Designing a minibinder against an actinomycete SCP domain protein

An alanine on a strand of the target stood out at this site because its backbone was hydrogen-bonded to the backbone of a binder strand, as in a beta sheet. The target was a bacterial SCP orthologue domain-containing protein from Actinomycetes, and the binder was an 84-residue minibinder. All the complexes were computed, and each mutation's effect on binding was estimated from those models rather than measured.

Target sequence: MAARRTDPEAGRSALASWATAPERAGRAVLAPAVRHTLEMFAEDHPGGAVELRVPPYAAVQAVPGTRHTRGTPPAVVETDAATWLALVTGDLGWEQAAADGRVSASGERSDLRELLPLPGPRRTVRTARERHTDTEQEER

Starting binder: MEYEVELAPTPPPPLIRFAGSKLKLYANDPGLDDPEERRTLQLIAEYFRDDDEEIREYLRRNGRARARVVLEGDRIVRSELLDQ

This is the structural model for those sequences.
Amino acid sequence: MAARRTDPEAGRSALASWATAPERAGRAVLAPAVRHTLEMFAEDHPGGAVELRVPPYAAVQAVPGTRHTRGTPPAVVETDAATWLALVTGDLGWEQAAADGRVSASGERSDLRELLPLPGPRRTVRTARERHTDTEQEER
Amino acid sequence: MEYEVELAPTPPPPLIRFAGSKLKLYANDPGLDDPEERRTLQLIAEYFRDDDEEIREYLRRNGRARARVVLEGDRIVRSELLDQ
């Protein structure tokens, strides 16, 4: 098995599904949505200063860092999937997430306030919610 | 099959990243629906937990380790530490 890359269309579709019913999203939706958005975050903010963890689905290294001695661990940020997806899409601000104890952040450069949301995920959610209104009318 | 992976130690289970991917995956509770991918991660995690003390000690000292592993069937038959 070669290293796997996420399918961007599958990730966007999962994020759209999450957006219309966030509280009902299960692993089949959360896993591709989290992985896709973590990859986007690492692409938009490349580096090794921060390890961003969203268990049980995935983690990435991201954010340009200051030079470190070898063996120094990066800063760690950890959230659950609901919090991460809300942050990356703009449904939740970093300050509110931190105040509510929804993020665990330690180490240099662990404040991601200015790096979120990402424009792509934000637009995906907006589009999905607009189309959801039309779909509800057709279902009944 | 031959995999190059990066391990990060804490907390157990380790995060595992395949070369060419930005994602690090949780092998012990991977949250994966793909059973082949889950099986591969579990085999790698069990191997480094149980069978390769040199790489495990390197990981403990250094906070990450890069390794090559070779699978034959459902067993890892060789590994090589890639870091100096």
């Amino acid at each position: 098995m070669a290293a796997r890359r996420t399918d961007p269309e599958a990730g966007r579709s999962a994020l759209a599904s999450w957006a219309t019913a966030p509280e009902r999203a299960g692993r089949a939706v959360l896993a591709p949505a989290v992985r896709h958005t973590l990859e986007m975050f690492a692409e938009d903010h490349p580096g090794g200063a921060v390890e961003l963890r969203v268990p049980p689905y995935a983690a990435v290294q991201a954010v340009p860092g200051t030079r470190h001695t070898r063996g120094t661990p990066p800063a760690v940020v950890e959230t659950d999937a609901a919090t991460w997806l809300a942050l990356v899409t703009g449904d939740l601000g970093w300050e509110q997430a931190a105040a509510d104890g929804r993020v665990s952040a330690s180490g240099e450069r662990s404040d991601l306030r200015e790096l979120l949301p990402l424009p792509g995920p934000r637009r995906t959610v907006r589009t999905a919610r607009e189309r959801h209104t039309d779909t509800e009318q057709e279902e009944r | 099959m031959e995999y190059e992976v990066e391990l990060a130690p804490t907390p157990p289970p380790p995060l595992i990243r395949f070369a060419g991917s930005k994602l690090k995956l949780y092998a012990n509770d991977p949250g994966l629906d793909d059973p082949e991918e889950r099986r591969t991660l579990q085999l790698i995690a069990e191997y480094f937990r149980d069978d390769d003390e040199e790489i495990r000690e390197y990981l403990r000292r250094n906070g990450r380790a890069r390794a090559r592993v070779v699978l034959e069937g459902d067993r890892i038959v060789r590994s090589e530490l890639l870091d100096q």

That alanine, target Ala59, paired with Lys24 on the binder's third strand. Nearby binder loops met the target helix carrying Arg35 and Glu39, while the binder's first helix lay against the target's N-terminal tail. Each design was built on, and compared with, the best one so far, called the template.

The first design combined F18D and E36Y and came out far behind in the prediction. Phe18, on the binder's second strand, had rested against target Ala3, and Glu36, on its first helix, against target Met1. The mutant could not be placed reliably. Trading a hydrophobic ring for a charge may have cost packing, although the tyrosine could also have been responsible.

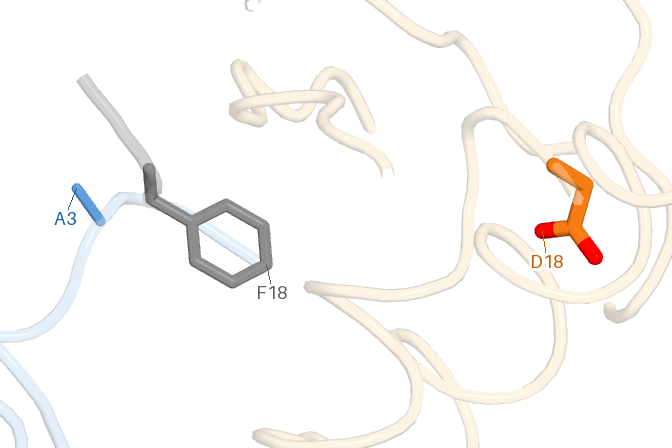
F18D near target Ala3, overlaid on the template's pose, with the old side chain gray, the new one orange and the target blue. These views use one predicted model apiece and draw its polar contacts as dashes; the text counts only contacts that most of the models share.

K24Y with D29A came out ahead. Binder Lys24 had formed a salt bridge with target Glu51. Tyrosine gave that up but kept the backbone bond and lay across target Ala59, Val60 and Gln61, suggesting that a flat ring suited this strand surface. Binder loop position 29 only grazed the target before and after, while its neighbor Pro30 gained packing against target Tyr57. Both mutations entered the template.

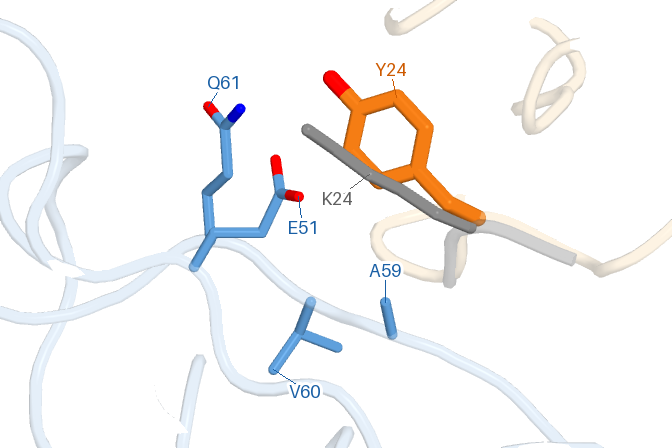
K24Y with target Glu51, Ala59, Val60 and Gln61.

L15Y and K22V put the next design far behind the new template. Leu15, on the binder's second strand, had only brushed target Glu51 and Ala59, and the binder's loop residue Lys22 had leaned on target Glu43. No dependable complex emerged. Valine lacks lysine's reach and charge, which may have mattered beside an acidic stretch of helix.

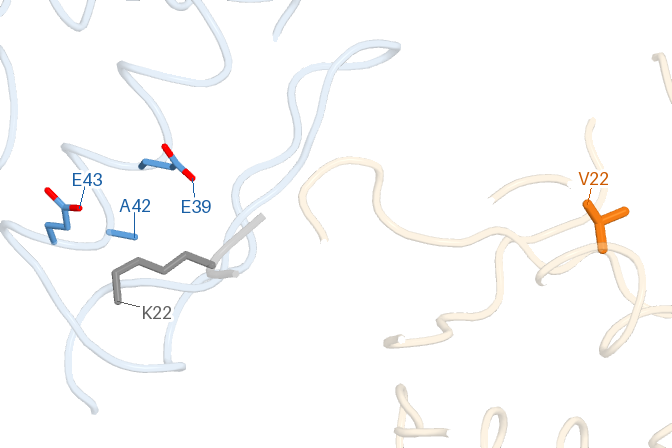
K22V overlaid on the template's pose, with target Glu39, Ala42 and Glu43.

The prediction also left L23Y with A29M far behind. In the loop before the binder's third strand, Leu23 had packed against target Arg35 and Glu39; tyrosine kept Arg35 but exchanged Glu39 for Ala58. Binder Met29 reached target Arg35 and Tyr57, and new hydrogen bonds formed elsewhere to target Arg53 and Gln61. These gains did not explain the result, a reminder that added contacts need not improve a model.

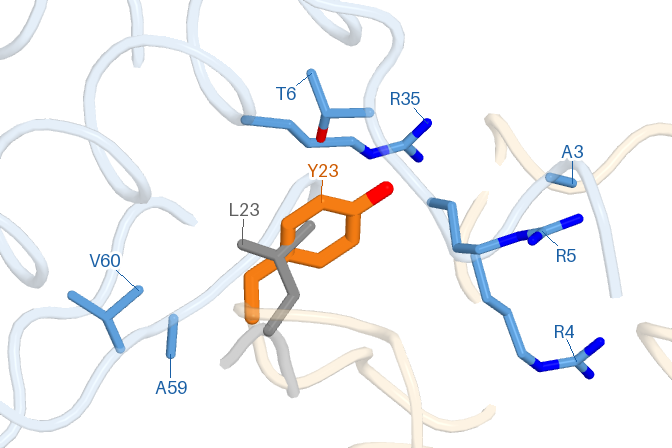
L23Y among target Arg4, Thr6, Arg35, Ala59 and Val60.

A design carrying Y26L and E37M fell far behind. Tyr26, on the binder's third strand, had covered target Pro55, Pro56 and Ala58, and Glu37, on its first helix, had touched target Met1. The mutant's placement was uncertain. Aromatic rings often stack well on prolines, so leucine may have been a poor substitute here.

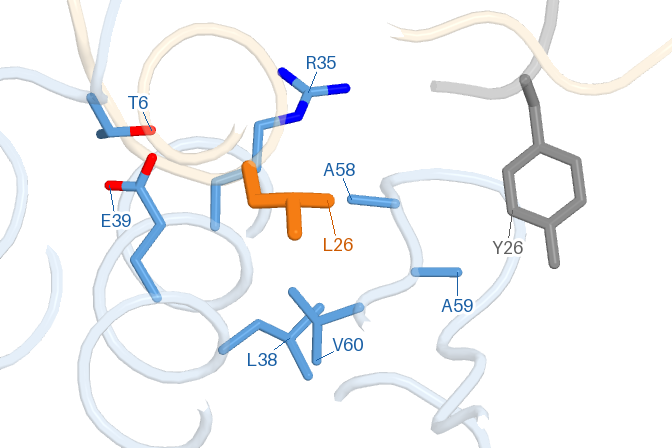
Y26L superimposed on the template's pose, near target Arg35, Leu38, Ala58 and Ala59.

With A29R and E37K, the binder trailed by a wide margin. Its Ala29 had sat just within reach of target Arg35, Pro56 and Tyr57, and its Glu37 against target Met1. The new contacts could not be trusted, but both mutations brought positive charge toward target arginines, Arg35 and Arg4, making repulsion plausible.

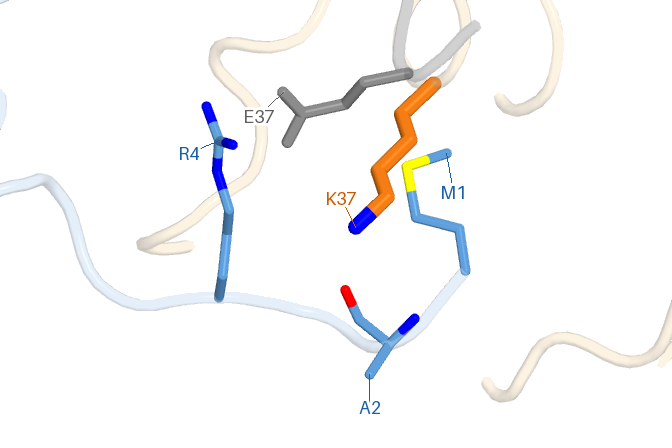
E37K on the template's pose, beside target Met1, Ala2 and Arg4.

Y24D and E37D together came out far behind. Binder Tyr24 had spanned target Ala59 to Gln61, and binder Glu37 had reached target Met1; with both shortened, the model found no convincing arrangement. Aspartate at 24 offered little packing surface and may also have been repelled by target Glu51.

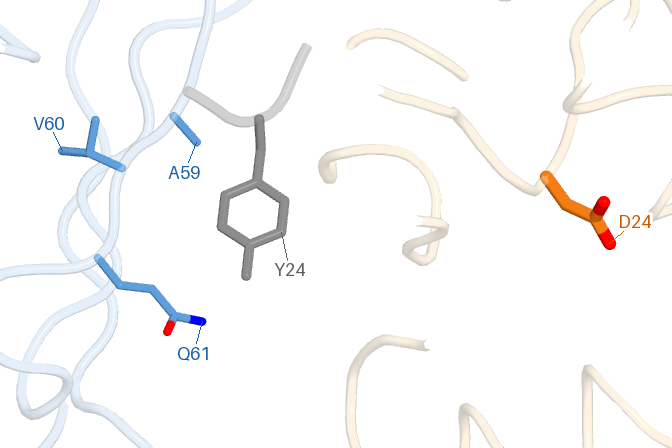
Y24D overlaid on the template's pose, with target Ala59, Val60 and Gln61.

Pairing K22Y with A29K left the design far behind in the prediction. These binder loop positions had supplied packing on target Glu43 and a light touch near target Arg35, and what replaced those contacts was unclear. Removing a positive charge near a glutamate and adding one near an arginine could both have been unfavorable.

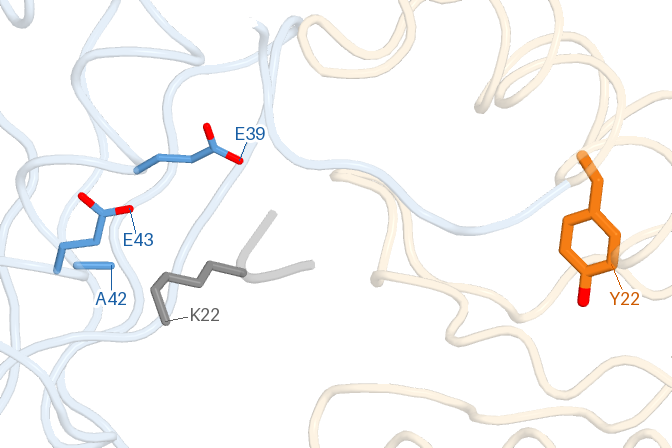
K22Y set on the template's pose, near target Glu39, Ala42 and Glu43.

M1A with E36W also landed far behind. The binder's own Met1, on its first strand, and its helical Glu36 had each made only glancing contact with the target's Met1. The mutant had no reliable docking position, and such slight contacts did not explain why.

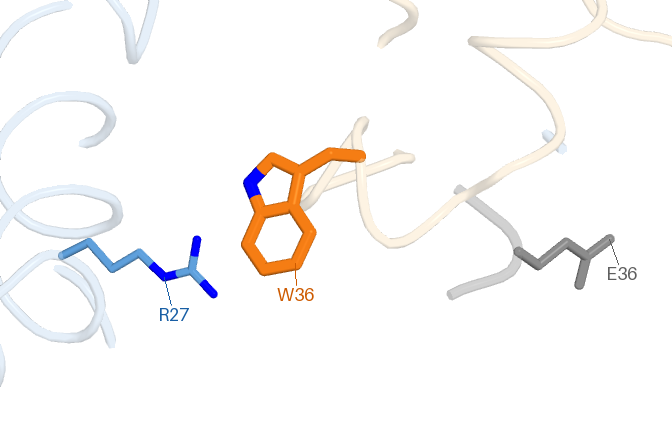
E36W superimposed on the template's pose, with target Arg27.

Next came L23K and T40V, which finished far behind. Binder Lys23 retained packing on target Arg35 and Glu39, and added a salt bridge to Glu39 and a hydrogen bond to the backbone of target Arg4. On the binder's first helix, Val40 touched target Met1 just as threonine had. The contacts looked favorable, so any cost, perhaps that of partly burying a charge, was not evident from them.

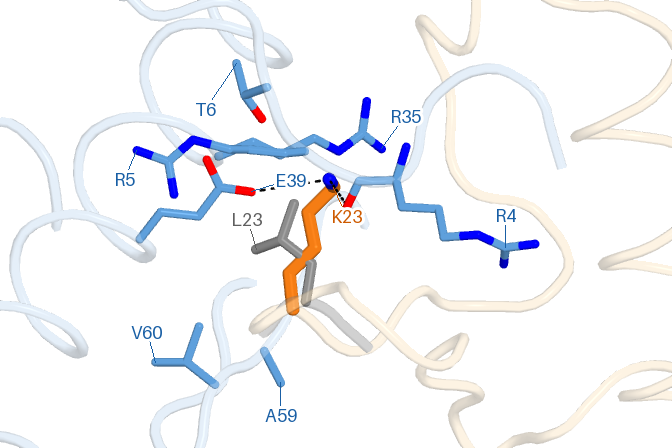
L23K with target Arg4, Thr6, Arg35 and Glu39.

The combination of A27R and P30D dropped far behind the template. In the loop after the binder's third strand, Ala27 had made no steady contact, but Pro30 had packed against target Arg27, Pro56 and Tyr57 and hydrogen-bonded through its backbone to target Arg35. The resulting complex was too uncertain to read. Losing proline may have both removed packing and loosened the loop.

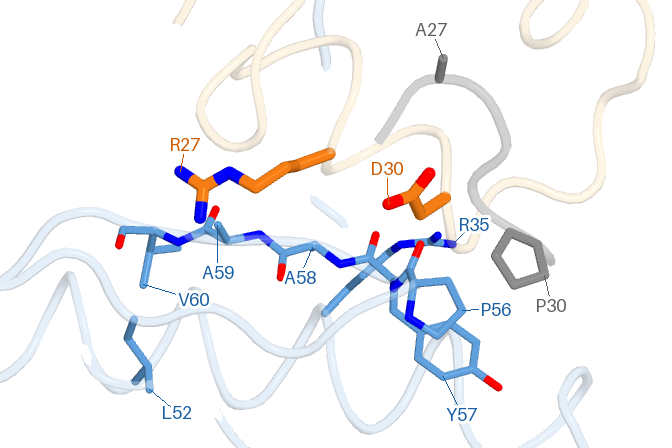
P30D and A27R on the template's pose, with target Arg35, Pro56, Tyr57 and Ala58.

L23H with Y24H came out behind, though less severely. Binder His23 kept leucine's partners and added a hydrogen bond to target Glu39. Binder His24 preserved the backbone bond and packing with target Ala59 but no longer covered Val60 or Gln61. The smaller ring's lost coverage may have outweighed the new polar contact.

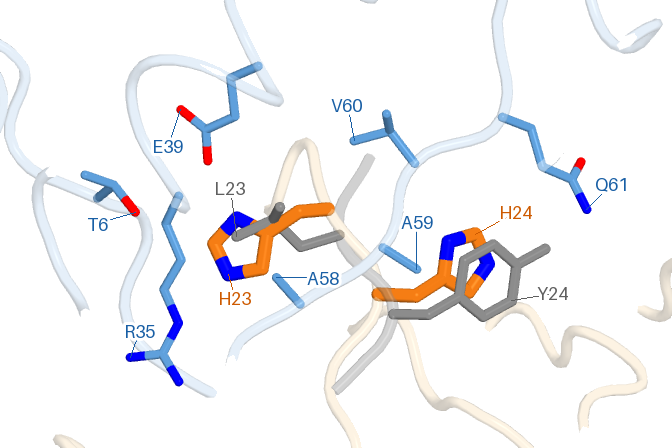
L23H and Y24H with target Arg35, Glu39, Ala59, Val60 and Gln61.

Y24F and E37L sent the design far behind. The template's contacts from Tyr24 to the target strand and from Glu37 to target Met1 gave way to an uncertain placement. Phenylalanine lacks only tyrosine's hydroxyl, so it was tempting to blame that group, but removing the acid near target Arg4 was an equally reasonable explanation.

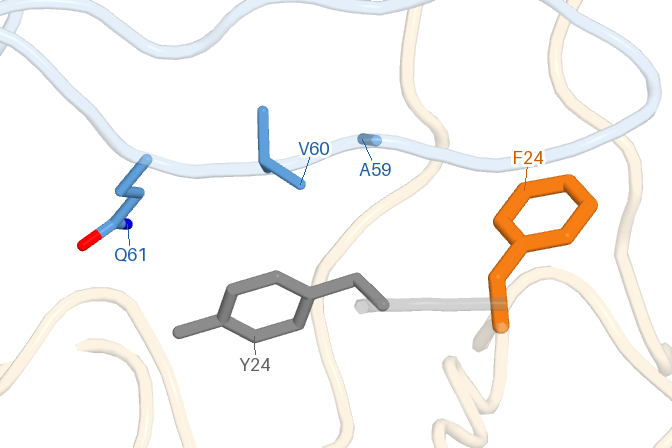
Y24F overlaid on the template's pose, beside target Ala59, Val60 and Gln61.

For P30E with E37W, the prediction put the mutant far behind. Binder Pro30 had nestled against target Arg27, Pro56 and Tyr57, and binder Glu37 against target Met1; no trustworthy contacts replaced them. Glutamate might have been expected to suit the nearby arginines, but any such benefit apparently failed to offset the lost proline or the bulky tryptophan.

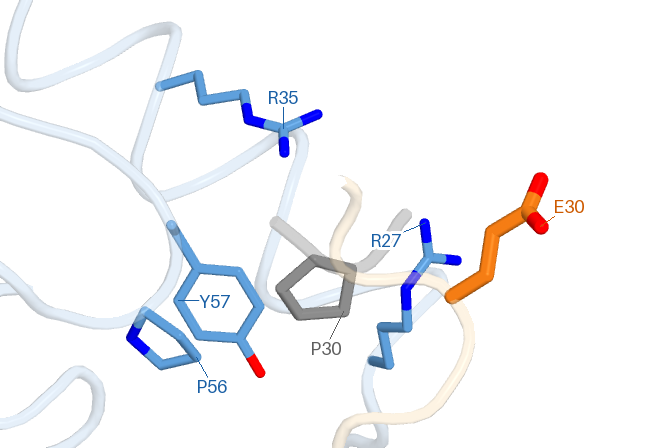
P30E with target Arg27, Arg35, Pro56 and Tyr57.

P13G and T40Q moved the design far ahead. On the binder's first helix, Thr40 had packed against target Met1, whereas the longer Gln40 hydrogen-bonded to target Arg4. Position 13, on the binder's second strand, made no steady contact as either residue. Nearby, however, binder Thr10 gained a hydrogen bond to target Arg53 and binder Pro12 settled onto target Pro55 and Pro56, while binder Pro30 lost its backbone bond to target Arg35. Glycine may have let the proline-rich segment adjust, but neither mutation was tested alone. Both joined the template.

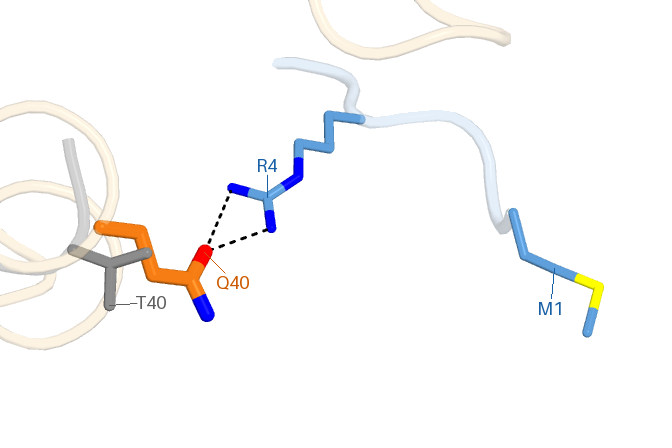
T40Q with target Met1 and Arg4.

Against this template, F18D with Y24W came out far behind. Binder Phe18 had been packing on target Arg4, whereas aspartate scarcely reached target Ala2. Binder Trp24 held the backbone bond to target Ala59 but lost tyrosine's packing on Val60 and Gln61, along with the hydrogen bond to Gln61 present in this template. The bond from binder Thr10 to target Arg53 also disappeared, suggesting a wider shift in the fit.

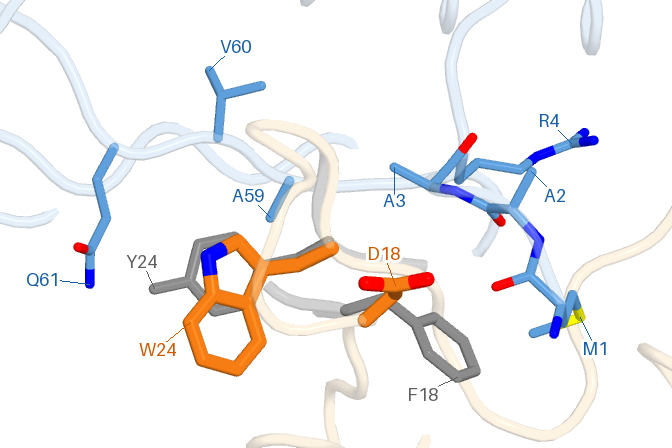
Y24W and F18D with target Ala2, Arg4, Ala59, Val60 and Gln61.

A design with Y24N and R64E lagged far behind. Binder Tyr24 had covered the target strand, and the binder's loop residue Arg64 had formed a salt bridge with target Glu51 while lying near the like-charged Arg53. The mutant could not be positioned with confidence. Reversing the charge may have turned attraction to Glu51 into repulsion, and asparagine offered no ring for packing.

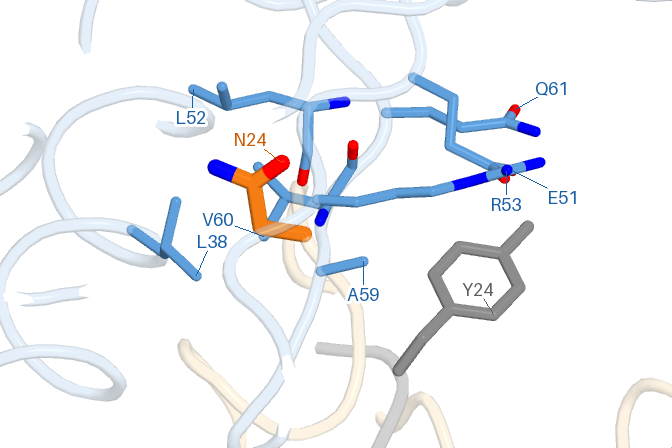
Y24N on the template's pose, with target Glu51, Arg53, Ala59 and Gln61.

A19I with L23N ended up far behind in the prediction. The binder's loop residue Ala19 had skimmed target Met1 and Ala2, and isoleucine made no steady contact. Binder Asn23 kept leucine's partners and added hydrogen bonds to target Glu39 and the Arg35 backbone. Yet binder Pro12, Leu15 and Tyr24 lost packing on target Pro56, Arg53 and Val60, respectively, so the local gains may have come at the expense of the overall fit.

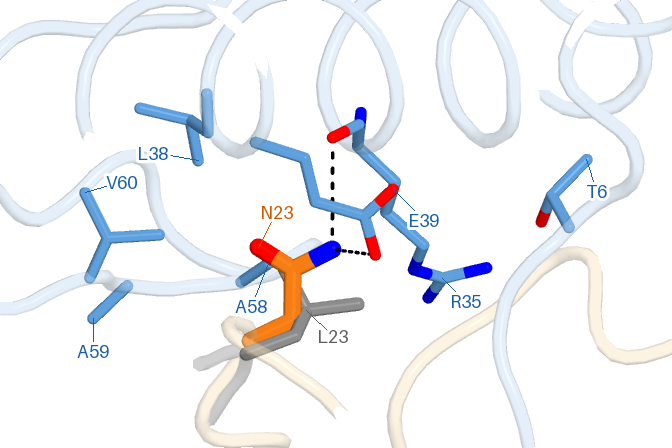
L23N among target Thr6, Arg35, Leu38, Glu39 and Ala58.

The best design overall carried P13G, K24Y, D29A and T40Q. It came out far ahead of the starting binder, and its interface was predicted with confidence.

Final binder: MEYEVELAPTPPGPLIRFAGSKLYLYANAPGLDDPEERRQLQLIAEYFRDDDEEIREYLRRNGRARARVVLEGDRIVRSELLDQ

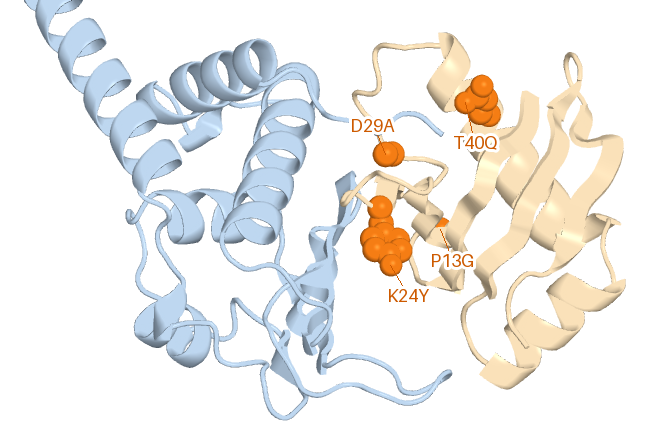
The final complex, with the target pale blue, the binder pale orange and side chains that differ from the start as orange spheres.

Because mutations always came in pairs, the preferences of single positions remained inferences. The predictions favored a binder strand paired with target Ala59, with tyrosine at binder position 24 covering target Val60 and Gln61. Around it, they favored binder Leu23 against target Arg35 and Glu39, and the rings of binder Tyr26, Pro12 and Pro30 around target Pro55 to Tyr57. Target Arg4 was best served by an aromatic Phe18, an acidic Glu37 and a polar Gln40 on the binder, while binder Thr10 and Arg64 met target Arg53 and Glu51. The favored binder also had small residues at 13 and 29 and lysine at 22.

The predictions disfavored designs with polar or aromatic replacements for binder Leu23, any tested substitute for Tyr24, long or positive side chains at 29, or the loss of Phe18, Pro30 or Glu37. They favored keeping the packing along the target strand and its adjoining prolines over adding hydrogen bonds or a salt bridge to target Glu39.